Q: A lone tryptophan sits on a helix in the site on this target, a BON domain-containing protein from Bacteroidota. The binder is a nanobody, with residues numbered sequentially along each chain.

Target: MGNLKEFVLLFRLPQEDNQLTNERAAKINQQWKKFIALIASQVKLVNVSRLSFEGTIIKSDLSVVHKTVLENGFFVSGNLTMKSETIENVILVAKKCPILLVGGTVEVRQTIPLN

Starting nanobody: AVQLQASGGGFVQPGGSLRLSCAASGFTVRFYTTGWFRQAPGKEREFVSAITGIYRVPYYADSVKGRFTISRDNSKNTVYLQMNSLRAEDTATYYCARAEEPSWFFLTPDWKYAVWGQGTQVTVSS

Backbone model:
């Protein structure tokens, strides 16, 4: 019955961010610990990665630019790949991500296998 | 090349103030924790203060809390240490350093520092 689909969660952070106190940073770290525990126990995790803040862009003319894509003041900082029967279940998981507490975003995309 | 340049040291009387600058080139300070350290003659280098890359979370040694303030200006790629109510025991060569790894999120203050600037002398004497 249920077919598992694969989804990528793209994490983005703002280029400009607000200063946090030591106290708030500690509380958010606790929420990250809870989120990681949720992923480990209740989610069919395929992969999770942090990405470097520095990047490299290769353009169609083969020129190389040493920068990271900035879109509407945000850059991609990491990703998580998981399996689920529905995107709705993935969205519920994404809403629990602590990156949302610090002005980050989560973009959910289904992967499409190569033949 | 990745470089840090500390400046702003000088001679000051007890109770005075100085502002140190740590200008970075070859990397973006916004993405790394930057620390300030000091070393007096005959003593080991000691931690003074740090500011995280992401969300600018500040940390201070107990000996400087309430007197020193760390900050960062992303547009100038520079970290500052404002030193108020200076004491004779603050006399030292001050160094800034960058953490080895980029700051991803909320981190513990036990960073390993790998890139060091040249020092700037602070002398507090009447």
């Amino acid at each position: 019955m249920g077919n598992l689909k694969e989804f990528v969660l793209l994490f983005r952070l703002p280029q400009e961010d607000n200063q946090l106190t030591n106290e708030r940073a500690a509380k958010i770290n606790q929420q990250w610990k809870k989120f990681i525990a949720l992923i480990a126990s209740q989610v069919k995790l395929v992969n999770v990665s942090r990405l470097s803040f520095e990047g490299t862009i290769i353009k169609s003319d083969l020129s190389v630019v040493h920068k990271t894509v900035l879109e509407n003041g945000f850059f991609v900082s990491g990703n998580l790949t998981m399996k689920s029967e529905t995107i709705e279940n993935v969205i519920l998981v994404a809403k629990k991500c602590p990156i949302l507490l610090v002005g980050g975003t989560v973009e959910v995309r289904q992967t499409i296998p190569l033949n | 090349a990745v470089q840090l340049q500390a400046s702003g040291g000088g001679f000051v009387q007890p109770g005075g103030s100085l502002r140190l600058s740590c200008a970075a080139s070859g990397f973006t300070v916004r993405f790394y924790t930057t620390g300030w350290f000091r070393q007096a003659p005959g003593k080991e280098r000691e931690f003074v203060s740090a500011i995280t890359g992401i969300y600018r979370v500040p940390y201070y040694a107990d000996s400087v809390k309430g007197r020193f303030t760390i900050s960062r200006d992303n547009s100038k790629n520079t970290v500052y240490l404002q030193m108020n109510s200076l004491r004779a025991e603050d006399t030292a060569t001050y160094y800034c350093a960058r953490a080895e790894e980029p700051s991803w999120f909320f981190l513990t203050p036990d960073w390993k520092y790998a890139v060091w600037g040249q020092g700037t002398q602070v002398t507090v004497s009447s």

How do they meet?

A: The binder's CDR1 and CDR2 loops flank target D17, while CDR3 reaches that tryptophan, W32. All structures and changes in binding here are computed, not measured.

Q: What comes of F to Y at position 31, I to T at 54, R to Y at 56 and F to M at 105?

A: Binder F31 lies against target F53 and F75, I54 grazes D17, R56 forms a salt bridge with D17, and F105 meets W32. Predicted binding is improved, making this variant the incumbent, the design to build on and beat. Binder Y56 touches target Q19, M105 spans W32 and R50, and framework R72 now pairs with D17, perhaps compensating for the missing arginine. No single substitution can be credited.

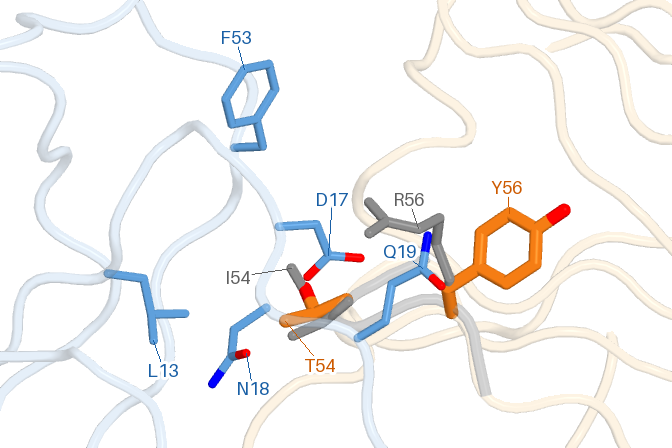
R to Y at 56 and I to T at 54 near target D17 and Q19, with old side chains gray, new ones orange and target residues blue. Only one of the repeated predictions is pictured each time, with dashes for its possible hydrogen bonds; a bond that most other predictions lack is treated as absent in the text.

Q: And Y to P at position 55 with W to F at 104?

A: Binder Y55 makes backbone hydrogen bonds to target D17 and L20; W104 nestles among target F11, L13, W32, R50 and I99. The predicted loss is large, and no reliable pose emerges to explain it.

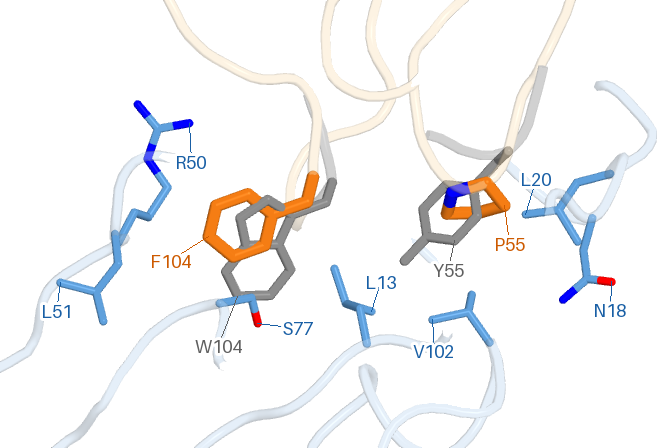
W to F at 104 and Y to P at 55 near target L13, L20 and R50.

Q: What about Y to F at position 31 and T to D at 33?

A: Binder Y31 rests on target F53 and F75, while T33 has no lasting contact. The calculation disfavors the pair. The binder shifts, its F31 adding target E54 and T68 while its Y55 loses the backbone hydrogen bonds, possibly a poor trade.

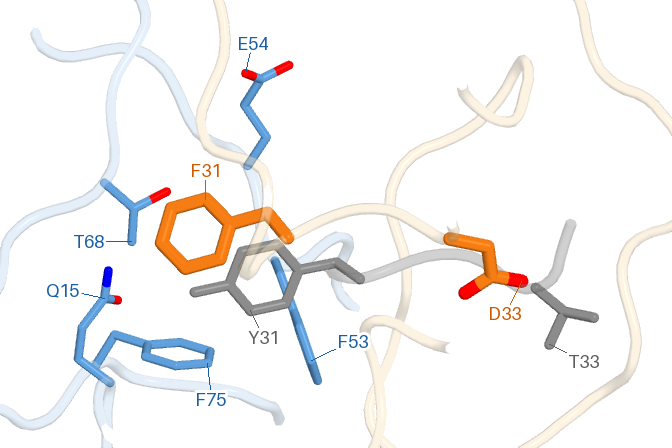
Y to F at 31 and T to D at 33 with target F53, E54 and F75.

Q: How about Y to Q at position 32 and F to Y at 106?

A: Binder Y32 hydrogen-bonds to target E54, and F106 leans on target W32 and K33. Predicted binding is reduced. Both replacements only skim the target, so lost packing may be responsible.

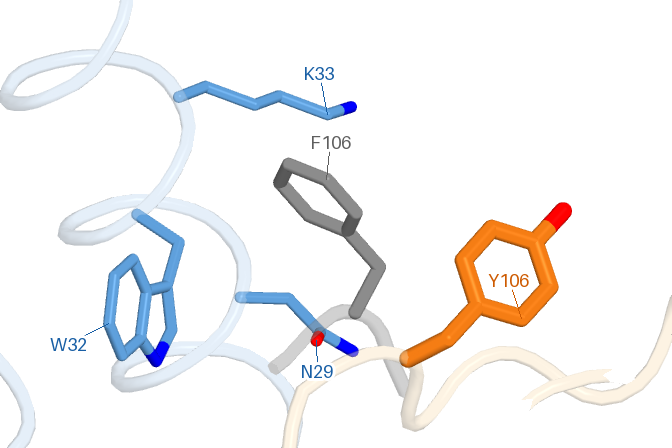
F to Y at 106 beside target N29, W32 and K33.

Q: And V to Y at position 57 with E to Q at 101?

A: Binder V57 fits against target L20, N22 and A25, and E101 pairs with target R50. This is predicted to be severely damaging, with no dependable pose. Crowding by tyrosine and removal of the charge are both plausible causes.

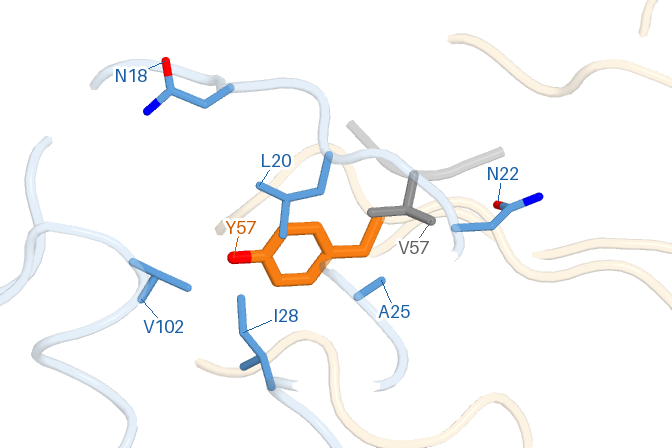
V to Y at 57 near target L20, N22 and A25.

Q: What follows from R to K at position 30 and Y to R at 59?

A: Binder R30 bonds to the backbone of target Q15 and pairs with D17; Y59 brushes target N22 and A25. A large predicted loss follows, and the placement is uncertain. Lysine keeps the charge but may not reproduce arginine's hydrogen bonding, though either substitution could be responsible.

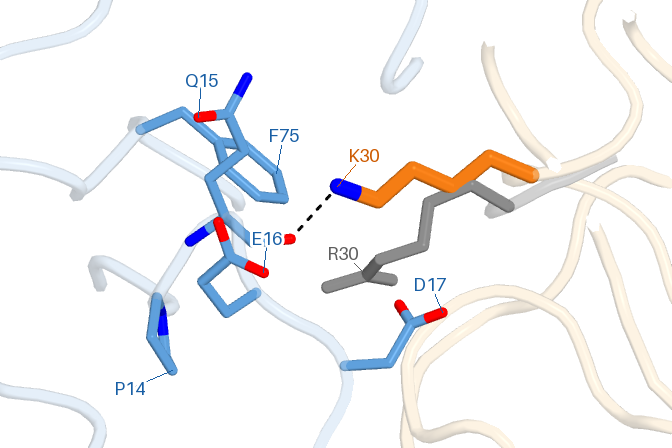
R to K at 30 beside target Q15 and D17.

Q: What about R to T at position 30 and W to T at 104?

A: Binder R30 holds the target's Q15 to D17 stretch, and W104 occupies the largely hydrophobic patch by target W32. Predicted binding is sharply reduced. There is no trustworthy pose, but threonine is probably too short for either role.

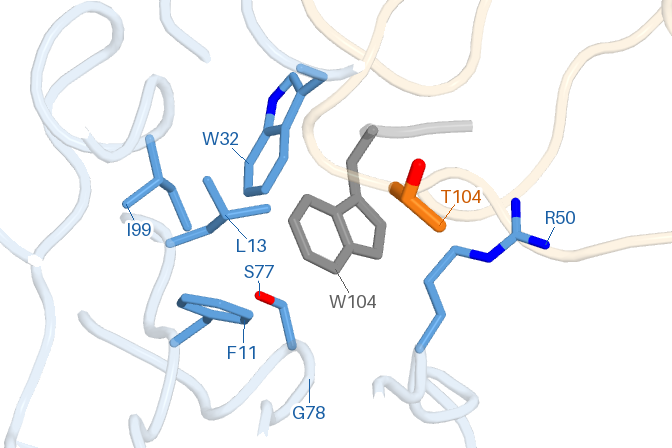
W to T at 104, overlaid on the earlier design's pose, near target F11, W32 and I99.

Q: And Y to F at position 55 with W to F at 104?

A: Binder Y55 contacts target L20 and V102, and W104 reaches target F11, W32 and I99. The variant is strongly disfavored by the calculation. Binder F55 keeps its predecessor's contacts, whereas F104 loses those partners and lies against target L13, R50 and F53. That suggests poorer filling of the patch in this setting, although binder Y32 also loses its bond to target E54.

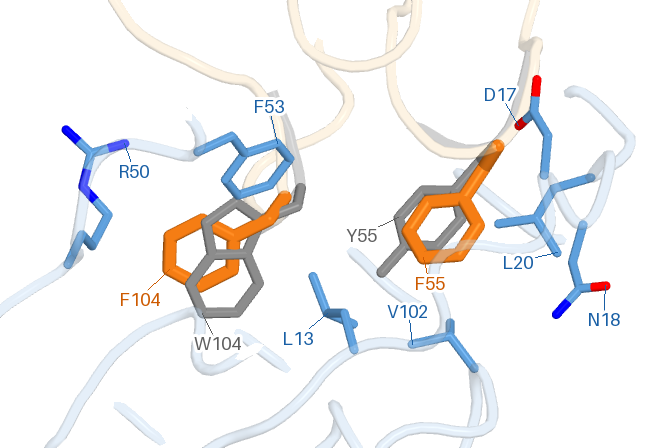
W to F at 104 and Y to F at 55 near target L20, R50 and F53.

Q: How about F to Y at position 27, T to D at 28, R to L at 30 and Y to N at 56?

A: Binder F27 and T28 graze target E54, R30 pairs with D17, and Y56 touches Q19. The set is predicted to be highly deleterious, and its pose is unresolved. Removing a positive charge and adding a negative one may suit this acidic surface poorly.

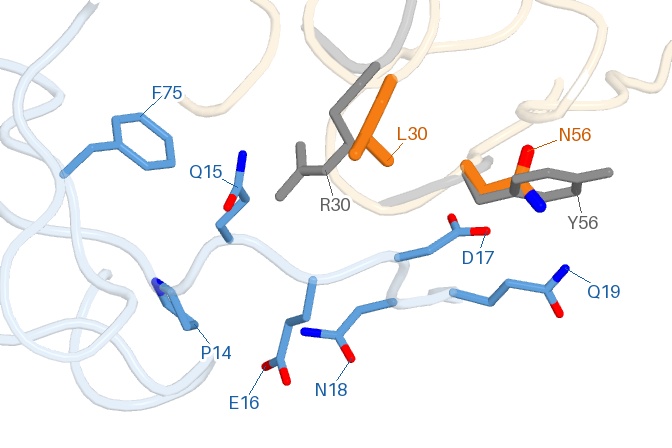
R to L at 30 and Y to N at 56 beside target D17 and Q19.

Q: What comes of Y to P at position 55 and F to T at 106?

A: Binder Y55 bonds through its backbone to target D17 and L20, and F106 contacts target W32 and K33. There is a predicted gain, and both enter the incumbent. Binder P55 still meets target L20 and V102, T106 only brushes N29, and hydrogen bonds appear from binder T28 to target E54 and binder Y31 to target L51. Proline may stiffen the loop usefully. Its presence here also suggests that the earlier loss with P55 involved F104.

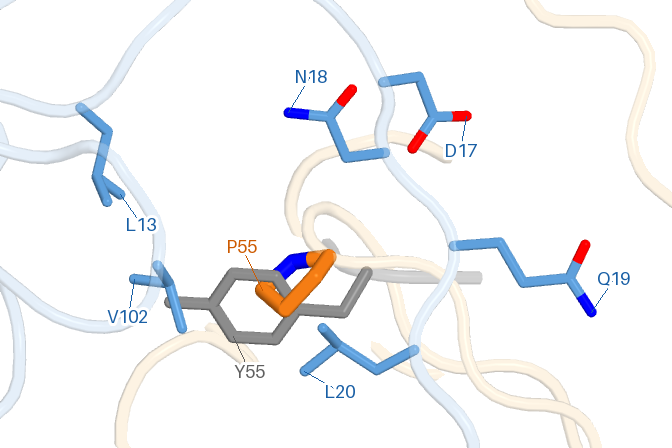
Y to P at 55 near target L20 and V102.

Q: And G to A at position 53 with P to L at 58?

A: Binder G53 scarcely reaches target D17, and P58 skims Q19 and N22. The pair is predicted to be advantageous and is carried forward. Binder A53 meets target F53, and the L58 backbone hydrogen-bonds to target N22. The added methyl could help, as could the backbone NH that proline lacks.

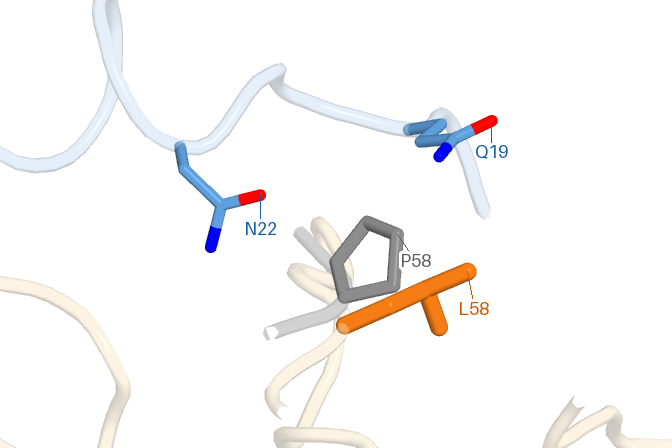
P to L at 58 beside target Q19 and N22.

Q: What about R to K at position 30, A to Y at 53, T to G at 54 and E to D at 101?

A: Binder R30 bonds to target Q15, A53 touches F53, T54 bonds to E16 and D17, and E101 grazes R50. Predicted binding is reduced. Binder K30 pairs with target E16 and Y53 spreads over D17, F53 and F75, but binder Y31 loses packing and Y56 loses a backbone bond to target N18. The larger ring or flexible glycine may unsettle neighboring contacts.

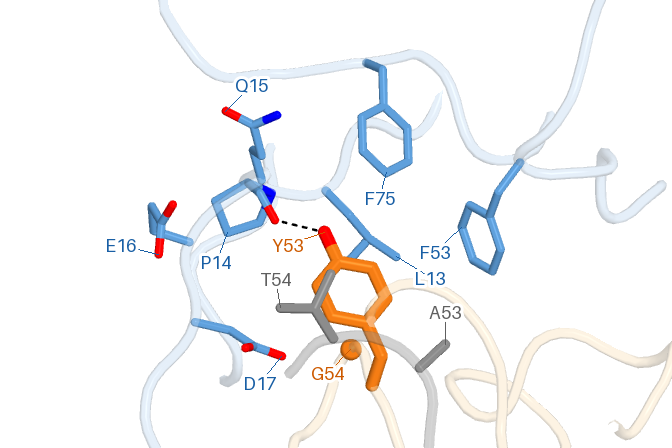
T to G at 54 and A to Y at 53 near target P14, D17 and F75.

Q: How about T to I at position 54, Y to R at 56, E to D at 101 and W to F at 104?

A: Binder T54 and Y56 line the target from E16 to L20, E101 brushes R50, and W104 now rests on W32 and R50. Predicted binding is essentially unchanged, so the incumbent stays. Binder R56 and D101 form salt bridges with target D17 and R50 respectively, and F104 reaches F11, L13 and I99. These may offset the loss of threonine's hydrogen bonds.

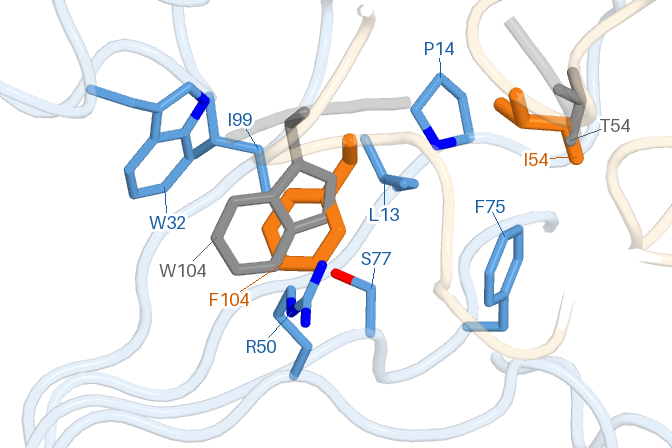
W to F at 104 and T to I at 54 near target L13, W32 and F75.

Q: And Y to F at position 31 with T to I at 54?

A: Binder Y31 contacts target F53, E54, T68 and F75, while T54 bonds to target E16 and D17. The result is a predicted loss. Binder F31 gives up target T68 and F75, and I54 meets F53 and F75 without hydrogen bonding. At least one hydroxyl seems useful.

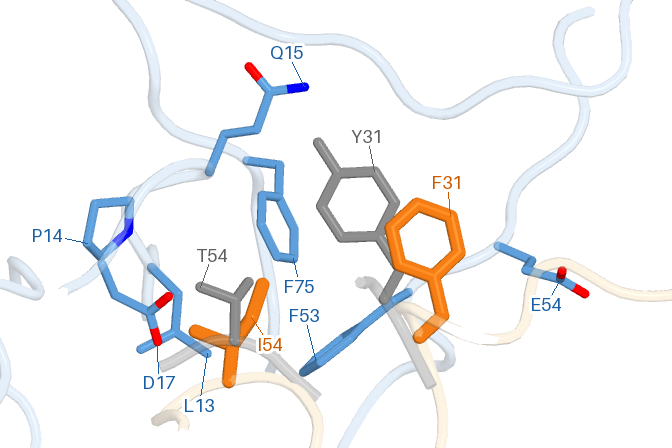
T to I at 54 and Y to F at 31 near target D17, F53 and F75.

Q: What follows from V to L at position 57, P to F at 102, M to Y at 105 and L to V at 107?

A: Binder V57 touches target L20, N22 and A25, P102 grazes R50, M105 meets W32, and L107 meets A26. The calculation disfavors this set. Binder F102 gains target F53 and Y105 gains N29 and R50, but L57 loses N22, V107 loses A26 and W104 loses R50. Those losses may outweigh the aromatic additions.

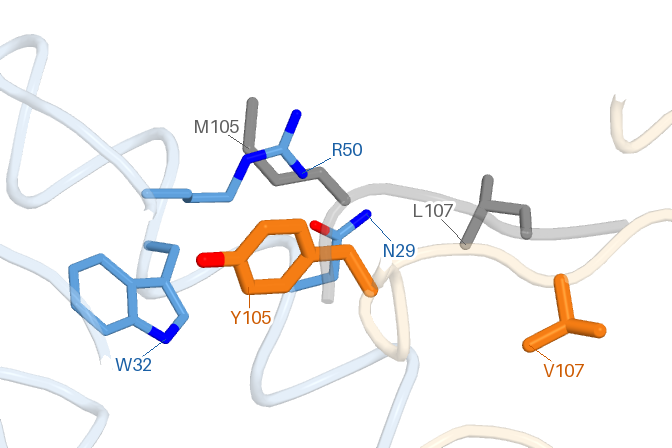
M to Y at 105 and L to V at 107 with target N29, W32 and R50, the old binder overlaid on the new pose.

Q: Which design comes out best?

A: The incumbent that acquired A53 and L58, which also carries Y31, T54, P55, Y56, M105 and T106. Its predicted binding is greatly improved over the start, with moderate confidence in the modelled interface.

Its sequence: AVQLQASGGGFVQPGGSLRLSCAASGFTVRYYTTGWFRQAPGKEREFVSAITATPYVLYYADSVKGRFTISRDNSKNTVYLQMNSLRAEDTATYYCARAEEPSWMTLTPDWKYAVWGQGTQVTVSS

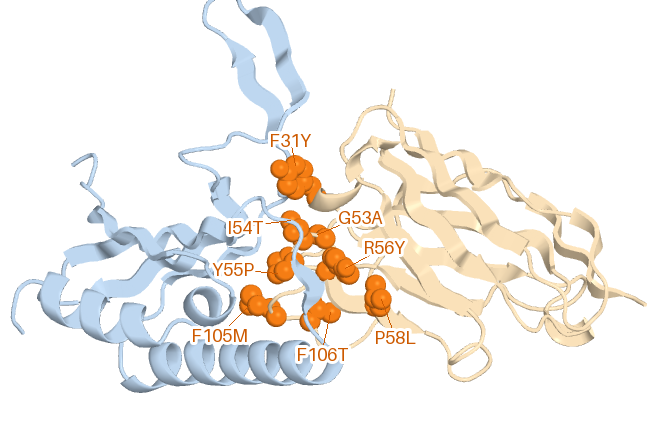
The final complex, target pale blue and binder pale orange, with side chains that differ from the start as orange spheres.

Q: What does this target want from a binder?

A: The predictions favor polar partners for the target's Q15 to D17 loop: binder R30, T54 and framework R72. They favor binder Y31 and a small A53 against target F53, with Y32 bonding to target E54. Along the target's N18 to A25 stretch, they favor backbone hydrogen bonds from binder positions 56 and 58, beside compact, nonpolar P55 and V57. Target W32 is best served by binder W104 and M105; F104 is tolerated in only one combination.

The predictions discourage replacing binder R30, enlarging V57, putting a small side chain at 104 or adding acidic residues to CDR1. Since substitutions always come in groups, each preference remains an inference.